Fitting a nanobody to a charged patch on a HicA toxin

A protein surface rich in aspartate, lysine and arginine poses an awkward chemical problem. Water already satisfies those groups, so a binder that covers them must make up for the solvation it takes away. Here such a patch spanned helices, strands and loops of a bacterial addiction module toxin of the HicA family, and the binder was a nanobody. Every structure and binding effect described here was computed, and none was measured.

The target sequence was: MIHHLKNTPVRKLIRALEQDGFQYRKRKGSQRVYRHPDGRRVVIHYYHAKDTLPPGTLKSFLDGTKWNIDDLKRLRLRRTS

The starting nanobody was: QVQLVESGGGLVQAGGSLRLSCAASGSSFYVSASGWYRQAPGKERELVAAIYHSGYTKYADSVKGRFTISRDNAKNTVYLQMNSLKPEDTAVYYCNFIIIFYRGGKPIVEEYWGKGTPVTVSS

Predicted starting complex, target first:
């Protein structure tokens, strides 16, 4: 899972969060909090939309989203073929 | 427009089992999460169990090991198997669906609640 996304720009991760129904809640410096009406919560740190997340940070992000491989395809973070 | 149809409640003796079901009708939507909440008289509504689109499940501590949530995605139906029931499980159980509609490619997230299904567990 993680190695499929290690070079993914944060802007694509945020677009995917929004497409999955997450809503931006607050910002503290480079930290941004997204919450989903179903109770999921994700914190993402970045300074520029083109930045990428280090592996440990990417893992924490993915854990918060509860995304699996089918979600990555649905959210256009991975090709469907 | 989504309509929820609940079934499976009733009266049962302590130690018994019940299976609740809740079907979401309608078309052109994506289920993000579904689950069950309960409310006993004089208490706040509390989460019992939830299942996310990914298959990840979450349970209240008081029901772990006794209740199992499952779903049938083809029927947009969520199930709660309640085993080893106790009098403190007595409550009205509400199914809940978190649904995403896409209008012009934009996600609209809506929350739907069932009317509630009474469950009474006698000692």
């Amino acid at each position: 899972m993680i190695h499929h996304l290690k070079n993914t720009p944060v802007r694509k991760l945020i677009r995917a969060l929004e497409q999955d129904g997450f809503q931006y809640r607050k910002r503290k410096g480079s930290q941004r909090v997204y919450r989903h009406p179903d109770g999921r919560r994700v914190v993402i740190h970045y300074y520029h939309a083109k930045d990428t997340l280090p592996p440990g940070t990417l893992k924490s992000f993915l854990d918060g989203t509860k995304w699996n491989i089918d979600d990555l395809k649905r959210l256009r973070l991975r090709r469907t073929s | 427009q989504v309509q929820l149809v609940e079934s499976g409640g009733g009266l049962v003796q302590a130690g018994g089992s019940l299976r609740l079901s809740c079907a979401a009708s309608g078309s052109s939507f994506y289920v993000s999460a579904s689950g069950w909440y309960r409310q006993a008289p004089g208490k706040e509504r509390e989460l019992v169990a939830a299942i996310y689109h990914s298959g990840y499940t979450k349970y209240a501590d008081s029901v772990k090991g006794r209740f199992t949530i499952s779903r049938d995605n083809a029927k947009n139906t969520v199930y709660l198997q309640m085993n080893s029931l106790k009098p403190e499980d007595t409550a009205v159980y509400y199914c809940n669906f978190i649904i995403i509609f896409y209008r012009g490619g934009k996600p609209i997230v809506e929350e739907y609640w069932g009317k509630g299904t009474p469950v009474t567990v006698s000692s």

Numbering runs sequentially along each chain, not by an antibody scheme, and residues are the nanobody's unless assigned to the target. All three binding loops, CDR1, CDR2 and CDR3, touched the toxin. Each step mutated the incumbent, the best design so far, which changed only when a variant outperformed it.

We began in CDR3 with Ile100 to Lys, and predicted affinity decreased. Isoleucine had rested against target Asp20. Lysine might seem a natural partner for that acid, but the variant could not be placed reliably, leaving no evidence of a salt bridge.

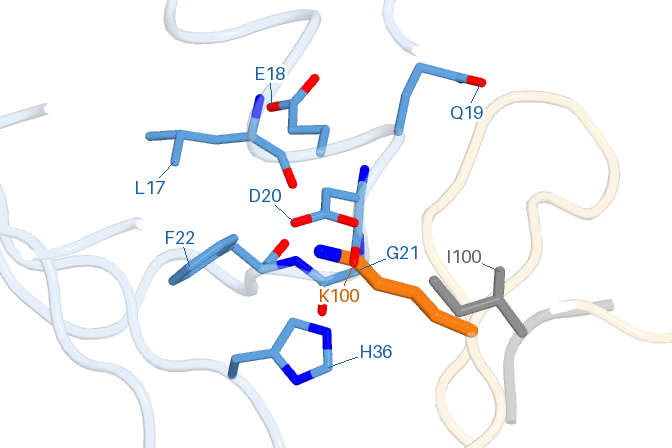
Ile100 to Lys, overlaid on the earlier pose, with the old side chain gray, the new one orange and target residues, including Gln19 and Asp20, blue. Only one of the repeated predictions is pictured each time, with dashes for its possible hydrogen bonds; the discussion ignores those that don't recur across predictions.

Ser32 to Gly with His53 to Tyr probably impaired modelled binding. Ser32 in CDR1 had hydrogen-bonded to target His36, Asp38 and Arg40, and His53 in CDR2 to target Asp71. No dependable pose emerged, and either mutation could have been responsible.

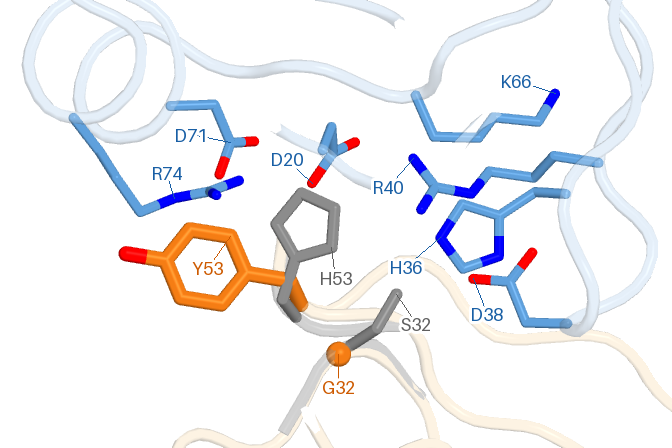
Ser32 to Gly and His53 to Tyr, overlaid on the earlier pose near target Asp38 and Asp71.

Consider Ser32 to Leu alone. Relative to the incumbent, predicted affinity was lowered. The pose was again uncertain, but a bulky hydrocarbon plausibly suited this polar niche less well than a small hydroxyl.

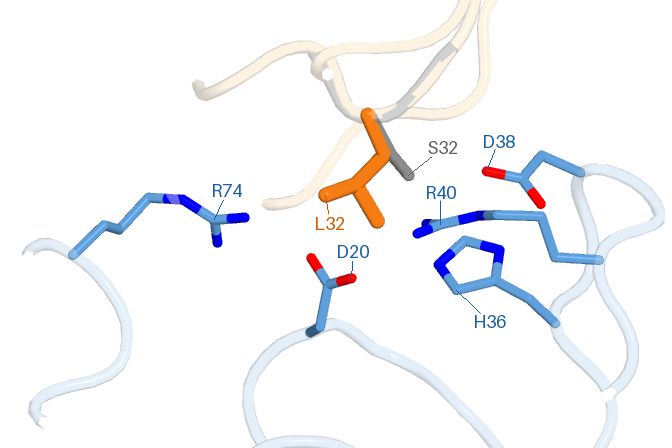
Ser32 to Leu, overlaid on the earlier pose near target His36, Asp38 and Arg40.

Then came Ser32 to Thr with Ser54 to Thr: a probable wash for predicted binding. Ser54 had bonded to the backbone of target Lys66 and, through its own backbone, to target Asn68. Threonine preserved a hydroxyl at both positions, which may explain the tolerance, though the geometry was too uncertain to tell.

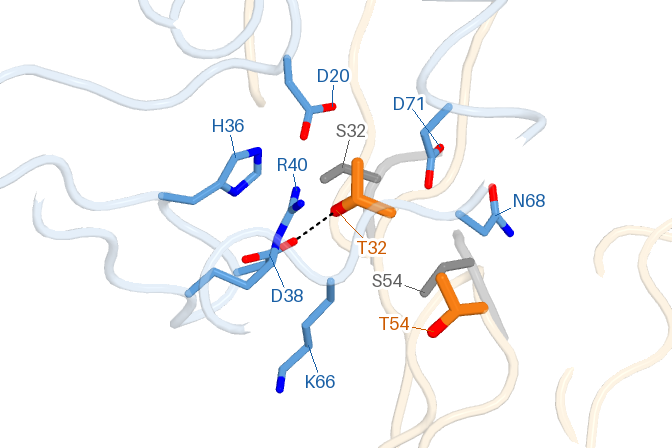
Ser32 to Thr and Ser54 to Thr, with target Asp38, Lys66 and Asn68.

Ser54 to Asn with Glu111 to Lys was expected to strengthen the complex, and this variant became the incumbent. Asn54 kept the bond to the target's Lys66 backbone but lost that to its Asn68. Lys111 reached target Pro37, whereas glutamate had had no stable partner. Meanwhile Tyr30 gained a hydrogen bond to target Asp71 as His53 stopped leaning on it. Neither mutation could be credited separately.

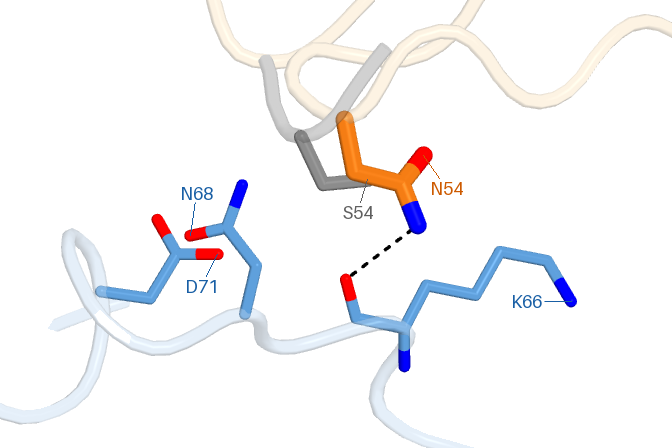
Ser54 to Asn, with target Lys66, Asn68 and Asp71.

With Ala33 to Arg, predicted affinity increased, and the mutation was carried forward. Alanine had simply touched target Asp38, while arginine also hydrogen-bonded to its backbone. Greater reach and donor groups were the likely advantages, as no salt bridge appeared. Asn54 and Val109 gained contact with target Asn68 and His36, respectively, although Ser32 released target Arg40 and Ile98 left target Pro37.

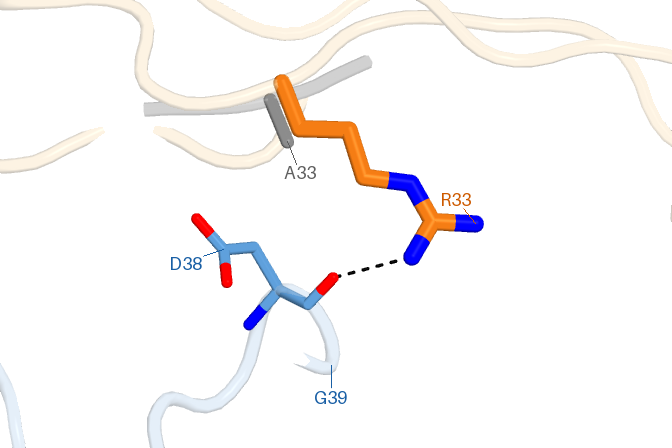
Ala33 to Arg, with target Asp38 and Gly39.

Glu110 to Arg probably made no difference to computed binding and was not retained. Neither side chain consistently reached the toxin, which may be why reversing the charge mattered so little.

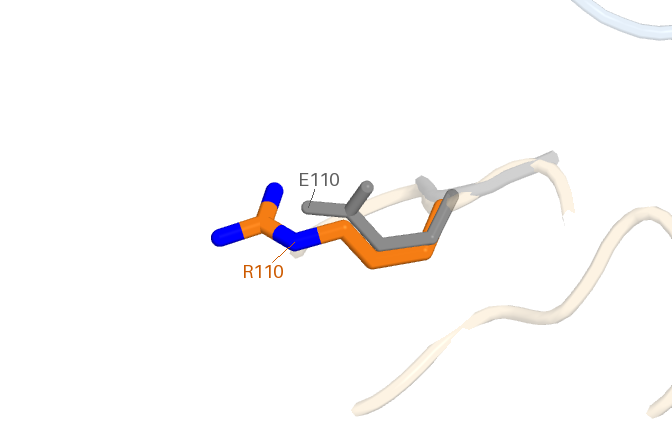
Glu110 to Arg, with no target residue near enough to draw.

Take Tyr52 to Arg with Val109 to Met. Predicted affinity was sharply lowered. Tyr52 had lain across target Asp38, Arg40 and Lys66, bonding to the aspartate's backbone, while Val109 had covered target Gly21, His36 and Pro37. An arginine beside basic residues may have been repelled, but with paired mutations and no trustworthy pose, that remained conjecture.

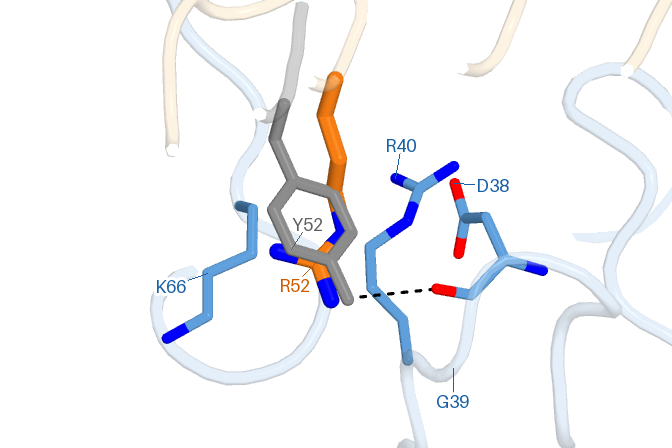
Tyr52 to Arg, with target Asp38, Arg40 and Lys66.

Next, Ile100 to Met with Tyr102 to Phe: a probable wash in the predictions, so the incumbent stood. Methionine kept the contact with target Asp20. Phenylalanine lacked tyrosine's hydrogen bonds to the target's Gln19 backbone and Arg74, merely grazing the glutamine, and Gly105 lost its bond to that same residue. Those bonds seemed dispensable, unless methionine compensated.

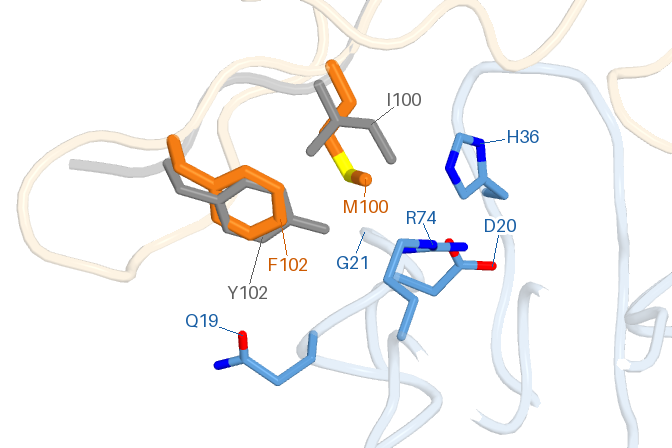
Ile100 to Met and Tyr102 to Phe, with target Gln19, Asp20 and Arg74.

Pro107 to Tyr was expected to weaken the complex greatly. The new ring still met target Gln19, but Tyr102 and Gly105 lost their hydrogen bonds to the toxin. Since similar losses had just been tolerated, they hardly explained the drop. Perhaps proline's rigidity had been holding CDR3 in shape.

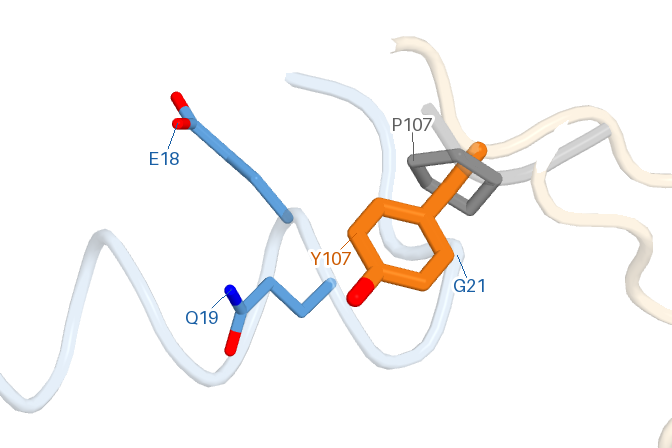
Pro107 to Tyr, with target Glu18, Gln19 and Gly21.

The Tyr56 to Gln variant's predicted affinity was maintained. Packing against target Lys66 gave way to a hydrogen bond with it. Lysine offers both a hydrocarbon stem and a polar tip, and the trade was apparently even. Tyrosine stayed.

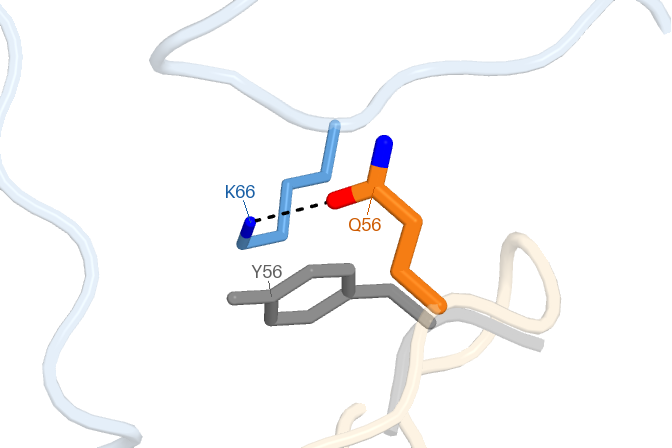
Tyr56 to Gln, with target Lys66.

Ile100 to Arg probably impaired modelled binding, and severely. The contact with target Asp20 gave way to an unresolved pose. Both lysine and arginine had now fared badly here, suggesting that confining a long, charged side chain cost more than the nearby acid repaid.

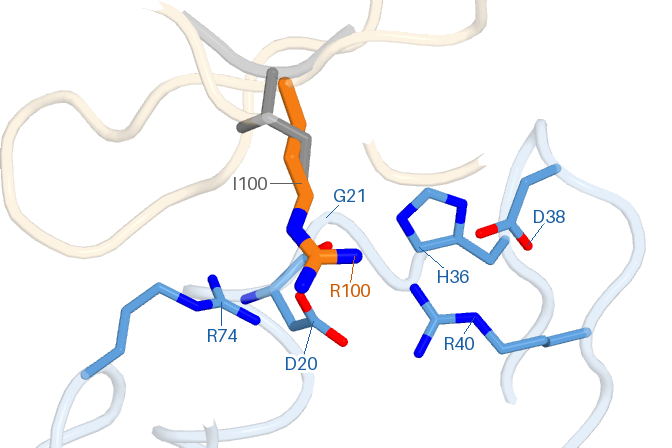
Ile100 to Arg, overlaid on the earlier pose near target Asp20, His36 and Arg40.

Consider Tyr30 to Leu with Arg33 to Tyr. Predicted affinity fell far below the incumbent's. Leu30 still touched target Arg74 but could not hydrogen-bond to it or to target Asp71. Tyr33 likewise stayed against target Asp38 without the backbone bond. Other loops lost contacts too, and the damage could not be apportioned.

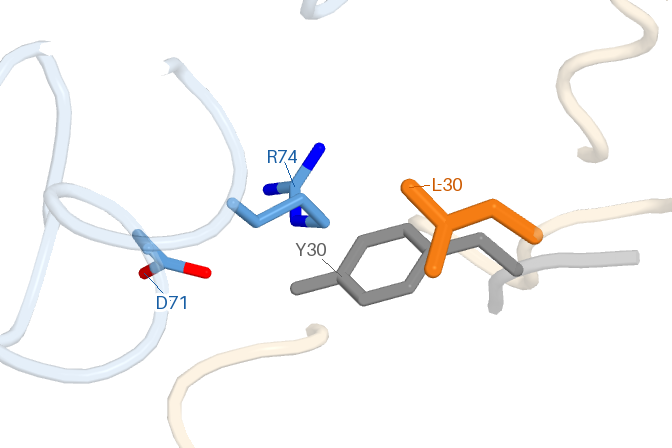
Tyr30 to Leu, with target Asp71 and Arg74.

Then Arg33 to Asn: a probable impairment of computed binding. Asparagine still touched and hydrogen-bonded to target Asp38, but no longer to its backbone. Tyr52 slipped off that aspartate, and Asn54 lost its bond to target Lys66 and its contact with target Asn68. Gains at Ser32 and His53 apparently fell short of compensating.

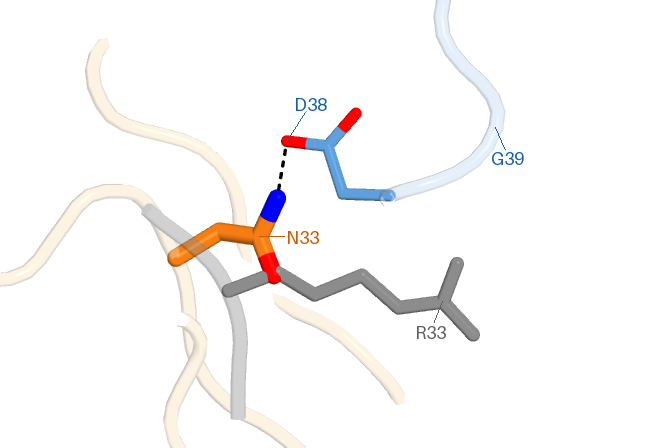
Arg33 to Asn, with target Asp38 and Gly39.

Tyr30 to Phe was expected to leave the complex about as stable, and was not kept. The hydrogen bonds to target Asp71 and Arg74 vanished while the ring stayed against the arginine, suggesting that the hydroxyl contributed little.

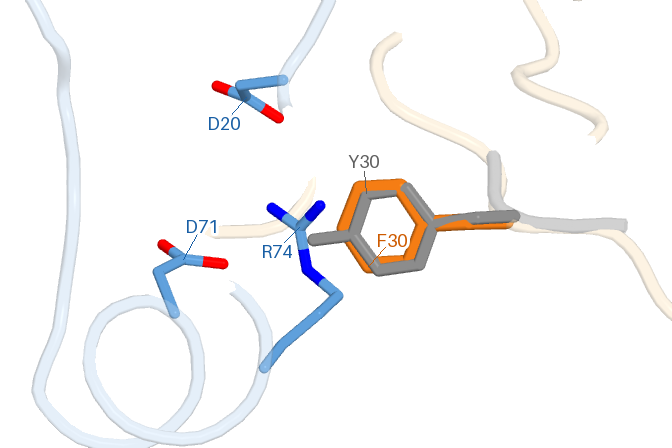
Tyr30 to Phe, with target Asp20, Asp71 and Arg74.

For Asn54 to Ile with Gly105 to Arg, predicted affinity decreased steeply. Isoleucine remained against target Lys66 and Asn68 but lost the bond to the lysine's backbone. Arg105 kept the backbone bond to target Gln19 while bringing positive charge near target Arg76. Either liability could have contributed.

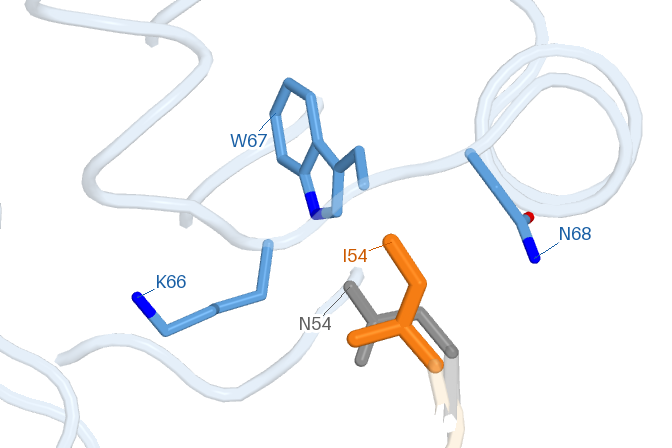
Asn54 to Ile, with target Lys66, Trp67 and Asn68.

Thr57 to Ala probably improved modelled binding, and it entered the incumbent. Neither residue at this CDR2 position had a lasting contact with the toxin. Pro107 replaced Val109 against target Gly21, but that exchange had also accompanied neutral steps, so the contacts did not explain the gain.

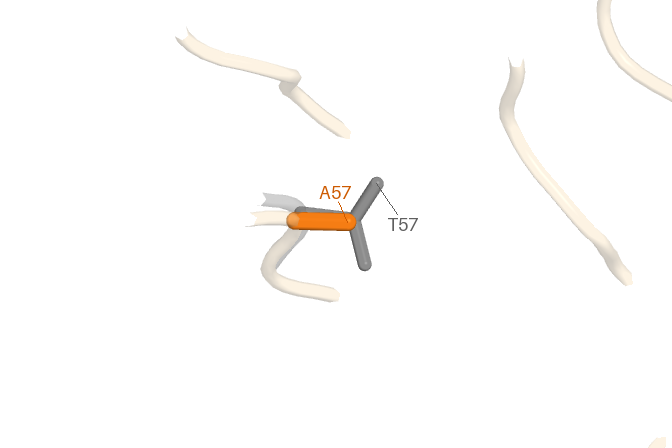
Thr57 to Ala, with no target residue within drawing range.

Take Glu110 to Arg again, on this new background. Predicted affinity was neither raised nor lowered. The position still had no regular partner on the toxin, and glutamate remained.

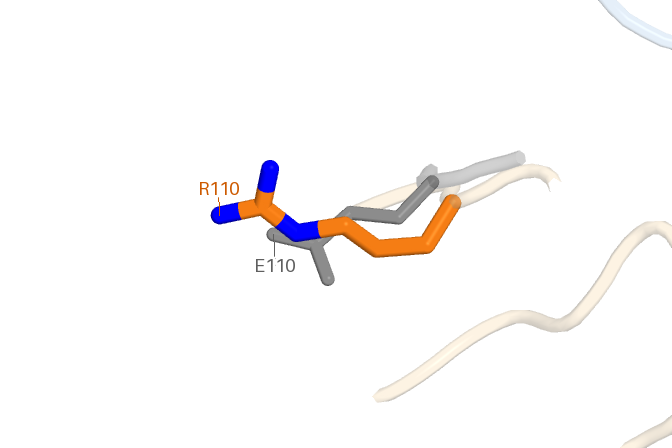
Glu110 to Arg, with no target residue close enough to show.

Then Phe101 to Tyr: a probable wash for predicted binding, and it was not adopted. Neither ring engaged the toxin steadily, and a new bond from Lys111 to the backbone of target Pro37 brought no evident benefit.

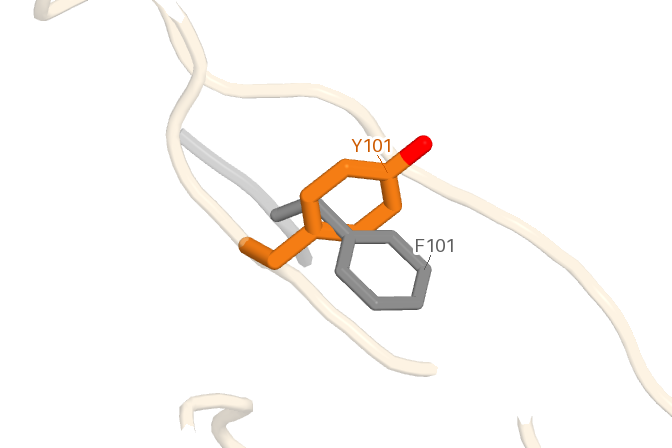
Phe101 to Tyr, with no target residue near enough to appear.

The best design therefore carried Ala33 to Arg, Ser54 to Asn, Thr57 to Ala and Glu111 to Lys. It was predicted to bind far better than the starting nanobody, with moderate confidence in the modelled interface.

Its sequence was: QVQLVESGGGLVQAGGSLRLSCAASGSSFYVSRSGWYRQAPGKERELVAAIYHNGYAKYADSVKGRFTISRDNAKNTVYLQMNSLKPEDTAVYYCNFIIIFYRGGKPIVEKYWGKGTPVTVSS

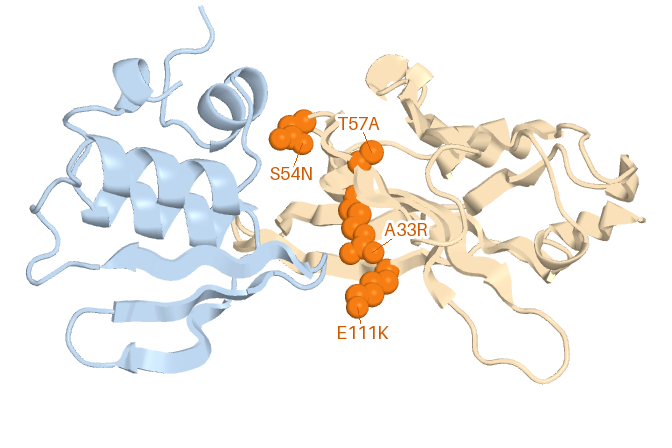
The whole final complex, with the target pale blue, the nanobody pale orange and side chains that differ from the start as orange spheres.

So what did this target want? Around its Asp38, the predictions favored a small hydroxyl-bearing residue at nanobody position 32 and an arginine at 33 able to reach the target backbone, with Tyr52 and Ile98 packed alongside. Near target Lys66, position 56 accepted tyrosine or glutamine, and Asn54 was favored jointly with Lys111 over at target Pro37. Target Arg74 was served by either tyrosine or phenylalanine at 30. In CDR3, the predictions favored a nonpolar residue at 100 and proline at 107. They also preferred alanine at 57, for reasons that remained unclear.

They argued against leucine at 32, asparagine at 33, positive charge at 100 and tyrosine at 107. Arginine at 52 or 105 was suspect, but only as part of a paired mutation. On this surface, a neighboring acid was not sufficient reason to add a base, and several hydrogen bonds could be given up at little predicted cost.